Interviewer: What chemical problem does this site pose?

Designer: The target, a DUF5082 domain-containing protein from Lachnospiraceae, presents a long helical surface that mixes aliphatic and aromatic side chains with polar and charged ones. A 94-residue minibinder has to cover the greasy parts without leaving polar groups stranded. Every structure and outcome here is a computed prediction, not a measurement.

Interviewer: The target sequence is: MAKKNDRKEYNKLKKKKADNKKQQEQCQSEIDVLDEKIERLKAAYRKLDDAKEAIDDIKHNQRNMINSDLYQCMWTGSNAQECYDSCESGNLYTAYDGYVSNIDAAEDAINWEINTLKEKMNEKYGVLSGLVNAWDDLCTKIQNFFN

The starting binder is: ELEELEELLEELLEDLKPDGDDPESDRDKTFLKKFLEILLKILKKLRKVRDVLKEVLELGSPRIRDAIRSIDDLIEKIEEKLEELLRKILDDLK

Each mutant is compared with the parent, the best binder so far. Binder Asp91 just brushes target Asn79. Does D91E leave predicted binding unchanged?

Designer: Yes, essentially, so the parent stays. The longer glutamate hydrogen-bonds to Asn79, but that bond may do little more than replace one with water.

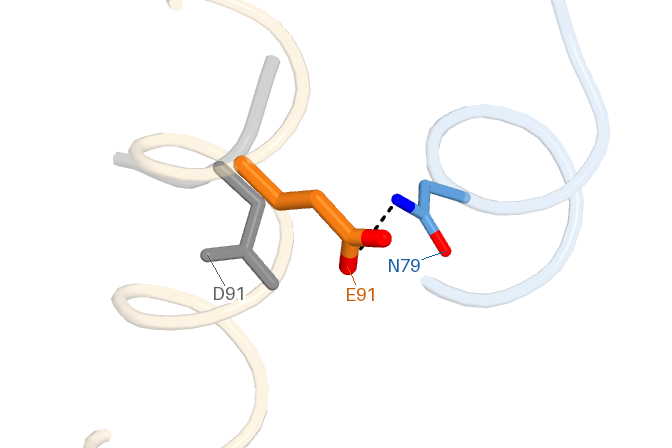
D91E beside target Asn79, with the old side chain in gray, the new one in orange and the target in blue. Here and below, any dashes link polar atoms that lie close in one sampled model; a bond that most other predictions lack is treated as absent in the text.

Interviewer: Binder Leu74 rests on target Gly98 and Asn102. Would L74Y be expected to outcompete the parent?

Designer: Yes, plausibly, and it becomes the parent. Tyrosine keeps both contacts and adds target Ala95 and Tyr99. Glycine has no side chain, so the ring probably covers a hollow that leucine leaves partly open.

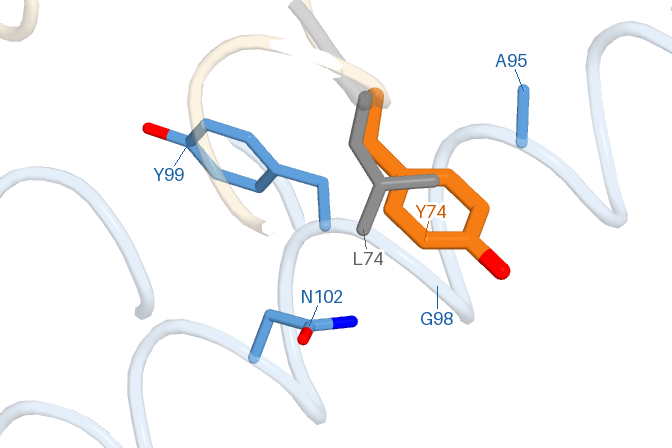
L74Y with target Ala95, Gly98, Tyr99 and Asn102.

Interviewer: Binder Leu39 grazes target Gln62, and binder Ile89 lies against target Trp75. Where does L39P with I89D land relative to the parent?

Designer: Below it in the predictions, so both are dropped. Pro39 has no stable target contact. Asp89 still meets Trp75, but binder Asp92 loses its hydrogen bond to that residue. A proline within a helix or a charge against an aromatic ring could each be costly.

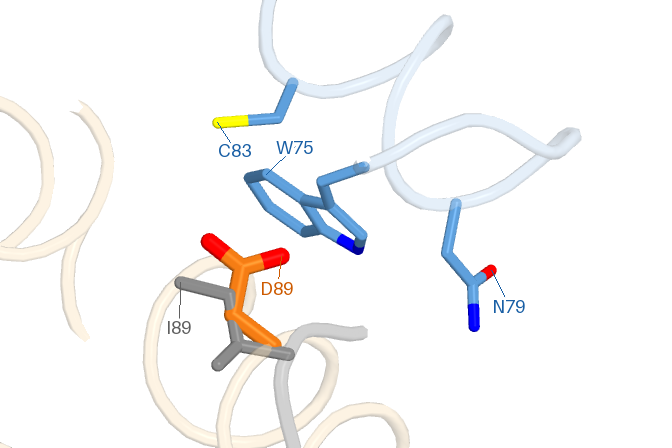
I89D with target Trp75, Asn79 and Cys83.

Interviewer: Does I89Q alone, at that same contact with target Trp75, leave predicted binding unchanged?

Designer: No, it goes down, and the parent stands. Glutamine leaves the tryptophan and hydrogen-bonds to target Glu82. Both polar replacements appear in losing mutants, which suggests that nonpolar packing matters here.

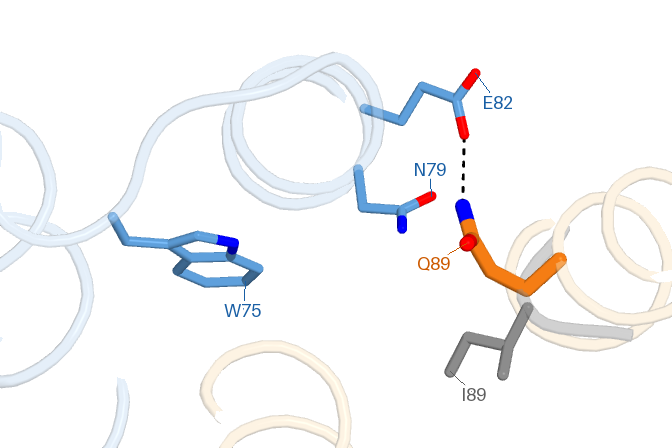
I89Q with target Trp75, Asn79 and Glu82.

Interviewer: Binder Ile42 sits against target Ile58 and Tyr96. Would I42L outcompete the parent?

Designer: Plausibly not; they look evenly matched in the models, so Ile42 stays. Leucine adds target Ile55, while binder Ile38 slips off target Met65. Similar size and greasiness probably make this an even trade.

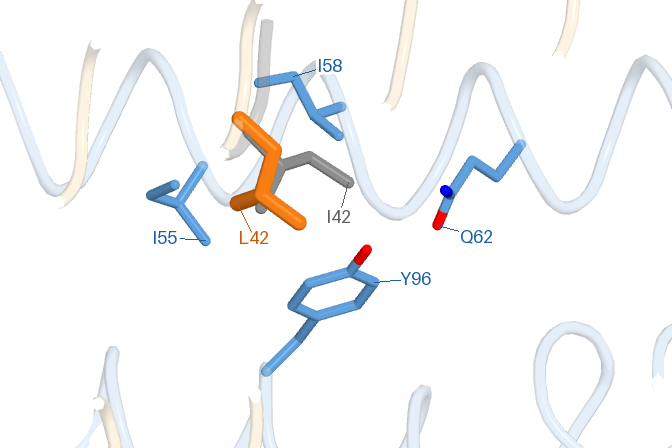
I42L with target Ile55, Ile58, Gln62 and Tyr96.

Interviewer: Binder Phe35 contacts target Met65, Ile66 and Cys87, while binder Lys41 skims target Ile58. Where does F35W with K41V land?

Designer: Below the parent, as modelled, and neither is kept. Trp35 retains Cys87 but swaps its other partners for target Leu70, Trp75, Cys83 and Tyr84. Val41 has no lasting contact. Binder Ile38 and Ile42 each lose a partner, so the larger ring may displace its helix, though the valine could share the blame.

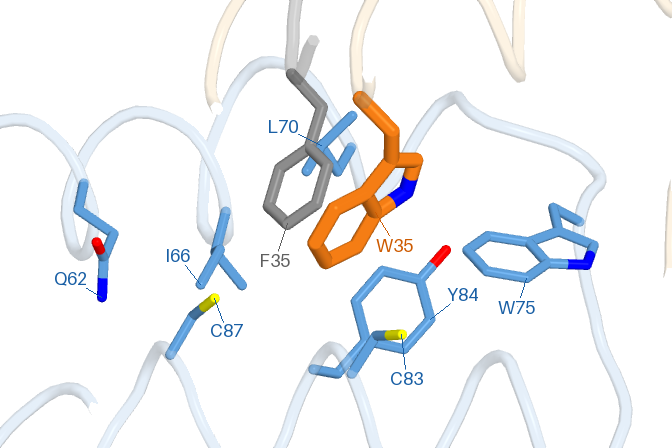
F35W with target Ile66, Leu70, Trp75, Cys83, Tyr84 and Cys87.

Interviewer: Binder Glu24 has no consistent target contact, and binder Asp91 only brushes target Asn79. Does E24D with D91E leave predicted binding unchanged?

Designer: Yes, about unchanged, and the parent remains. Asp24 also stays clear of the target, and Glu91 again hydrogen-bonds to Asn79 without evident benefit.

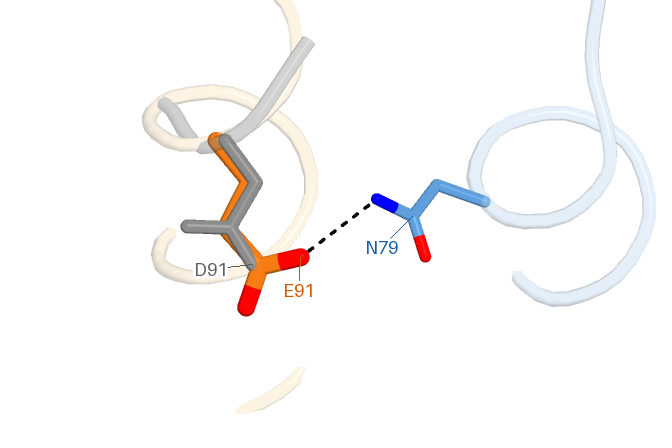
D91E with target Asn79.

Interviewer: Binder Glu58 makes only glancing contact with target Arg40, and binder Asp92 hydrogen-bonds to target Trp75 and Asn79. Would E58K with D92E outcompete the parent?

Designer: No, it is predicted to lose, so both are discarded. Glu92 keeps both bonds and adds packing on Trp75, while Lys58 hardly meets Arg40. Those contacts don't explain the loss. Repulsion between lysine and arginine is possible, but untested on its own.

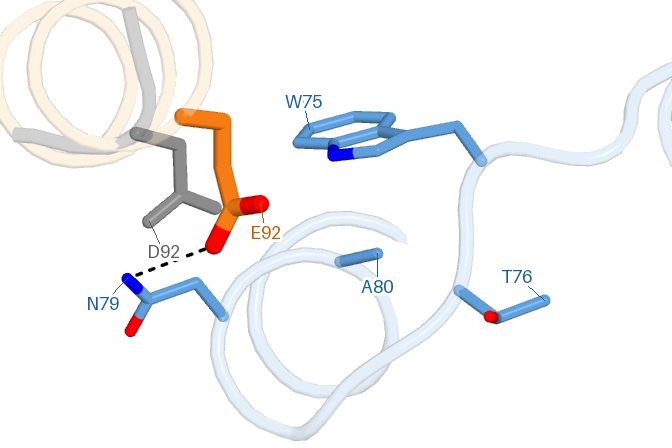
D92E with target Trp75, Thr76, Asn79 and Ala80.

Interviewer: Back to binder Ile42, against target Ile58 and Tyr96. Where does I42W land?

Designer: Below the parent in the predictions, so isoleucine stays. Tryptophan touches the same residues, gaining no partner for its bulk. Since leucine is tolerated, the space probably suits a medium-sized side chain.

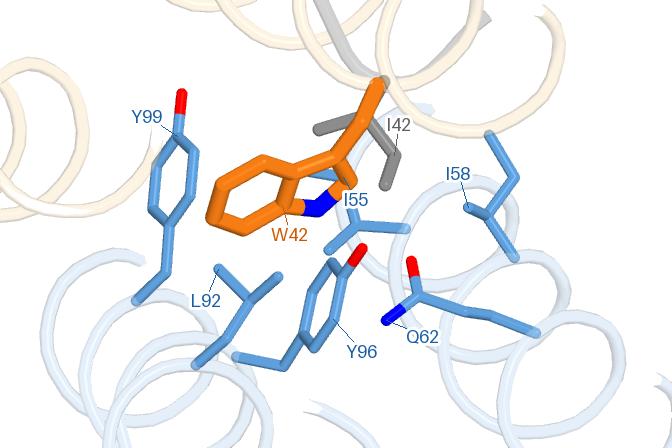
I42W with target Ile55, Ile58, Gln62 and Tyr96.

Interviewer: Binder Lys44 makes no steady contact. Binder Lys88 lies along target Asn79, Glu82 and Cys83, forming a salt bridge with Glu82. Does K44E with K88L leave predicted binding unchanged?

Designer: Yes, roughly, and the parent is retained. Glu44 stays out of the interface. Leu88 keeps the packing without the salt bridge, hinting that lysine's hydrocarbon stem does much of the work.

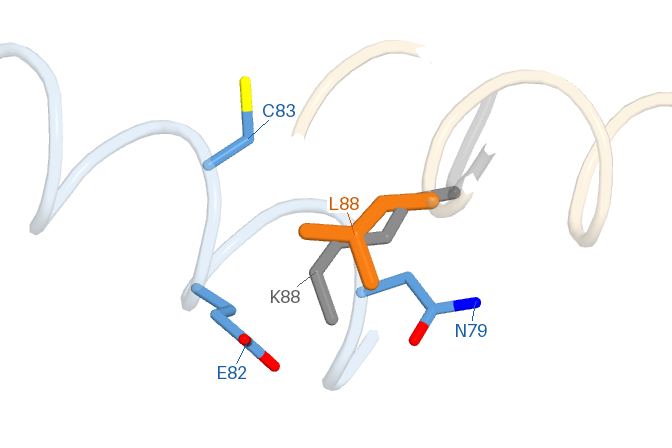
K88L with target Asn79, Glu82 and Cys83.

Interviewer: Binder Asp28 touches target Met74, and binder Lys41 skims target Ile58. Would D28R with K41E outcompete the parent?

Designer: Yes, the models suggest it would, and both are carried forward. Arg28 reaches target Trp75 as well as Met74, and Glu41 settles against Ile58. Binder Phe31, Phe35 and Leu46 also gain contacts. The helix may seat better overall, but neither mutation can be credited alone.

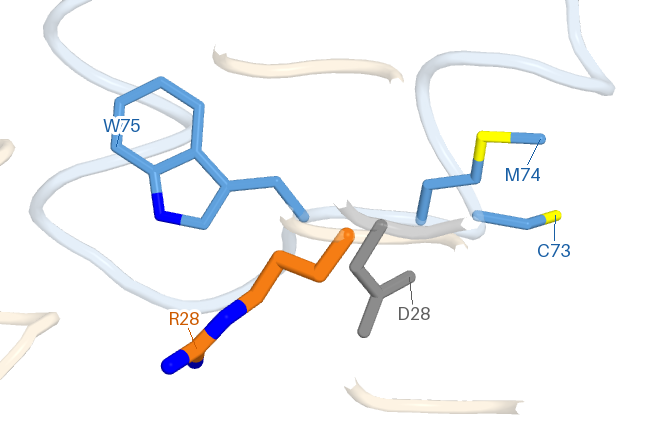
D28R with target Cys73, Met74 and Trp75.

Interviewer: Binder Ile75 leans on target Tyr99. Where does I75P land?

Designer: Above the parent in the predictions, and it takes over. Proline keeps the Tyr99 contact. Elsewhere, binder Lys34 forms a salt bridge with target Asp69 and binder Phe31 gains target Ile66, while binder Arg28 and Leu32 lose their packing on target Trp75. Proline usually disturbs helices, so a small bend may improve the fit, though that is only an inference.

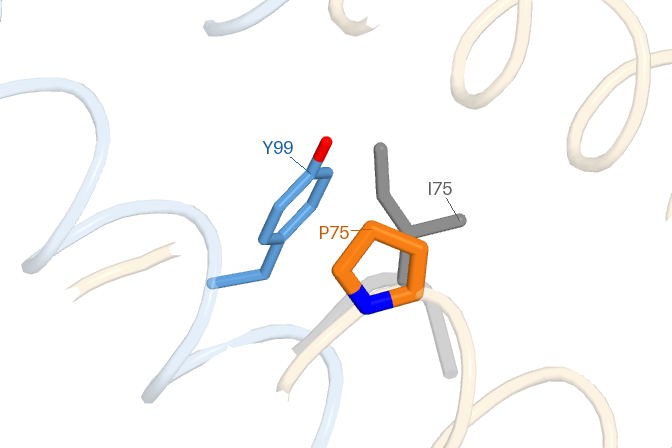
I75P with target Tyr99.

Interviewer: Binder Ile38 packs against target Gln62 and Met65, and binder Ser70 grazes target Asn102. Does I38Y with S70A leave predicted binding unchanged?

Designer: No, it goes down, and neither is adopted. Ala70 remains marginal. Tyr38 adds target Asn61 and a hydrogen bond to the backbone of target Ile58, but binder Phe31, Phe35 and Ile42 each lose a contact. The ring may prop its neighbours away.

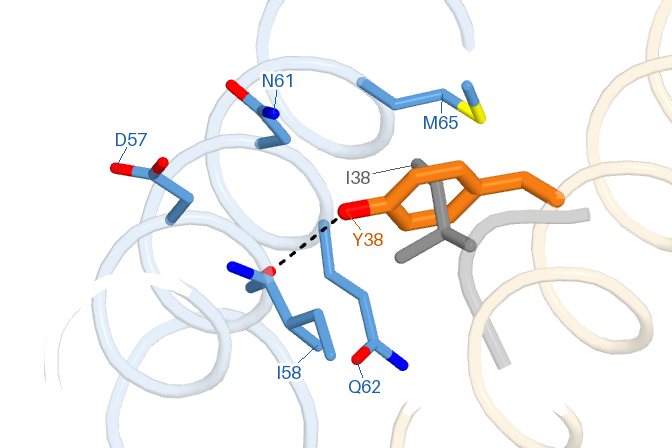
I38Y with target Ile58, Asn61, Gln62 and Met65.

Interviewer: Binder Arg28 now only skirts target Cys73 and Met74. Would R28L outcompete the parent?

Designer: Plausibly not; they are predicted to be evenly matched, so arginine stays. Leucine packs against target Trp75 with no net gain, suggesting that this parent doesn't depend on a positive charge there.

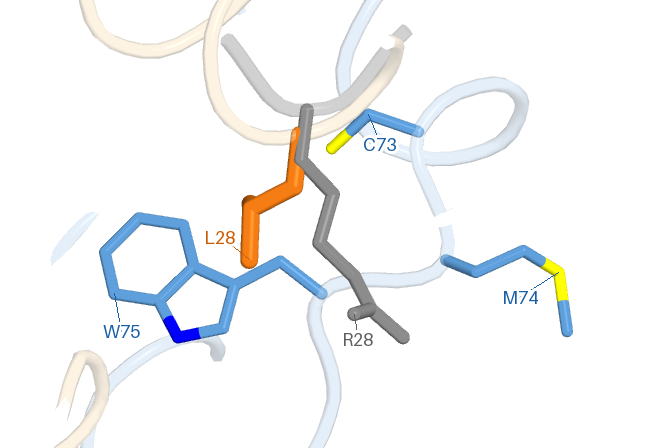
R28L with target Cys73, Met74 and Trp75.

Interviewer: Binder Ile38 contacts target Gln62 and Met65, and binder Ile71 touches target Asn102. Where does I38Y with I71A land?

Designer: Below the parent, as modelled, so both are dropped. Ala71 still reaches Asn102. Tyr38 makes the same contacts as before, and the same neighbours lose theirs. That repetition points toward the tyrosine, although it is never tested alone.

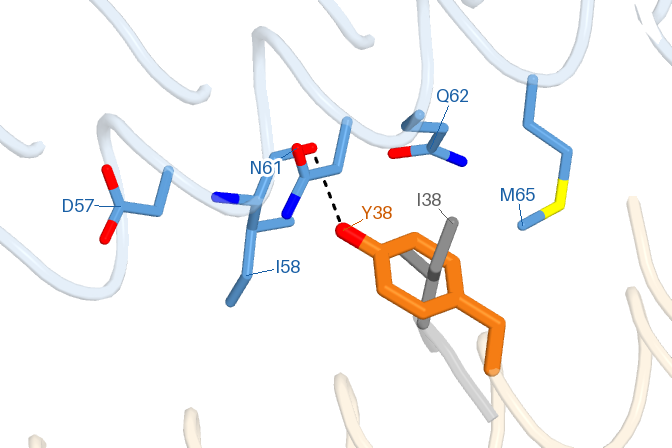
I38Y with target Asp57, Ile58, Asn61, Gln62 and Met65.

Interviewer: Which design is best overall?

Designer: The one carrying D28R, K41E, L74Y and I75P. It is predicted to bind far better than the start, with a confidently modelled interface. Its sequence is: ELEELEELLEELLEDLKPDGDDPESDRRKTFLKKFLEILLEILKKLRKVRDVLKEVLELGSPRIRDAIRSIDDYPEKIEEKLEELLRKILDDLK

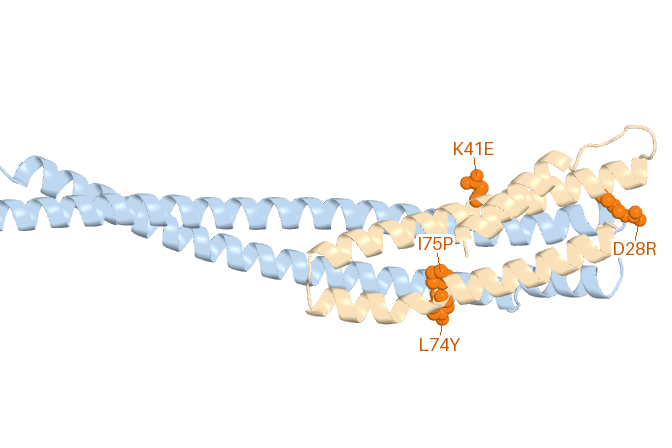
The final complex, with the target in pale blue, the binder in pale orange and side chains that differ from the start as orange spheres.

Interviewer: What does this target want from a binder?

Designer: The predictions favor a long, mostly nonpolar face built from the binder's second and third helices. On the second, binder Phe31 and Phe35 cover the region around target Met65, with medium aliphatic side chains at binder positions 38 and 42. Binder Val49, Val52, Leu59 and Ile64 extend the packing.

On the third, they favor tyrosine at binder position 74 over target Gly98 and Tyr99, proline beside it in this scaffold, and a nonpolar residue at 89 against target Trp75. Binder Lys34, Glu55 and Glu58 supply salt bridges to target Asp69 and Arg40, and binder Asp92 hydrogen-bonds to target Trp75 and Asn79. Binder positions 28, 88 and 91 look more forgiving.

The models argue against tryptophan at binder position 42 and polar residues at 89. Less certainly, because those mutations come in pairs, they disfavor larger rings at 35 and 38, proline at 39 and lysine at 58. An added hydrogen bond appears to be worth little if it costs nonpolar packing.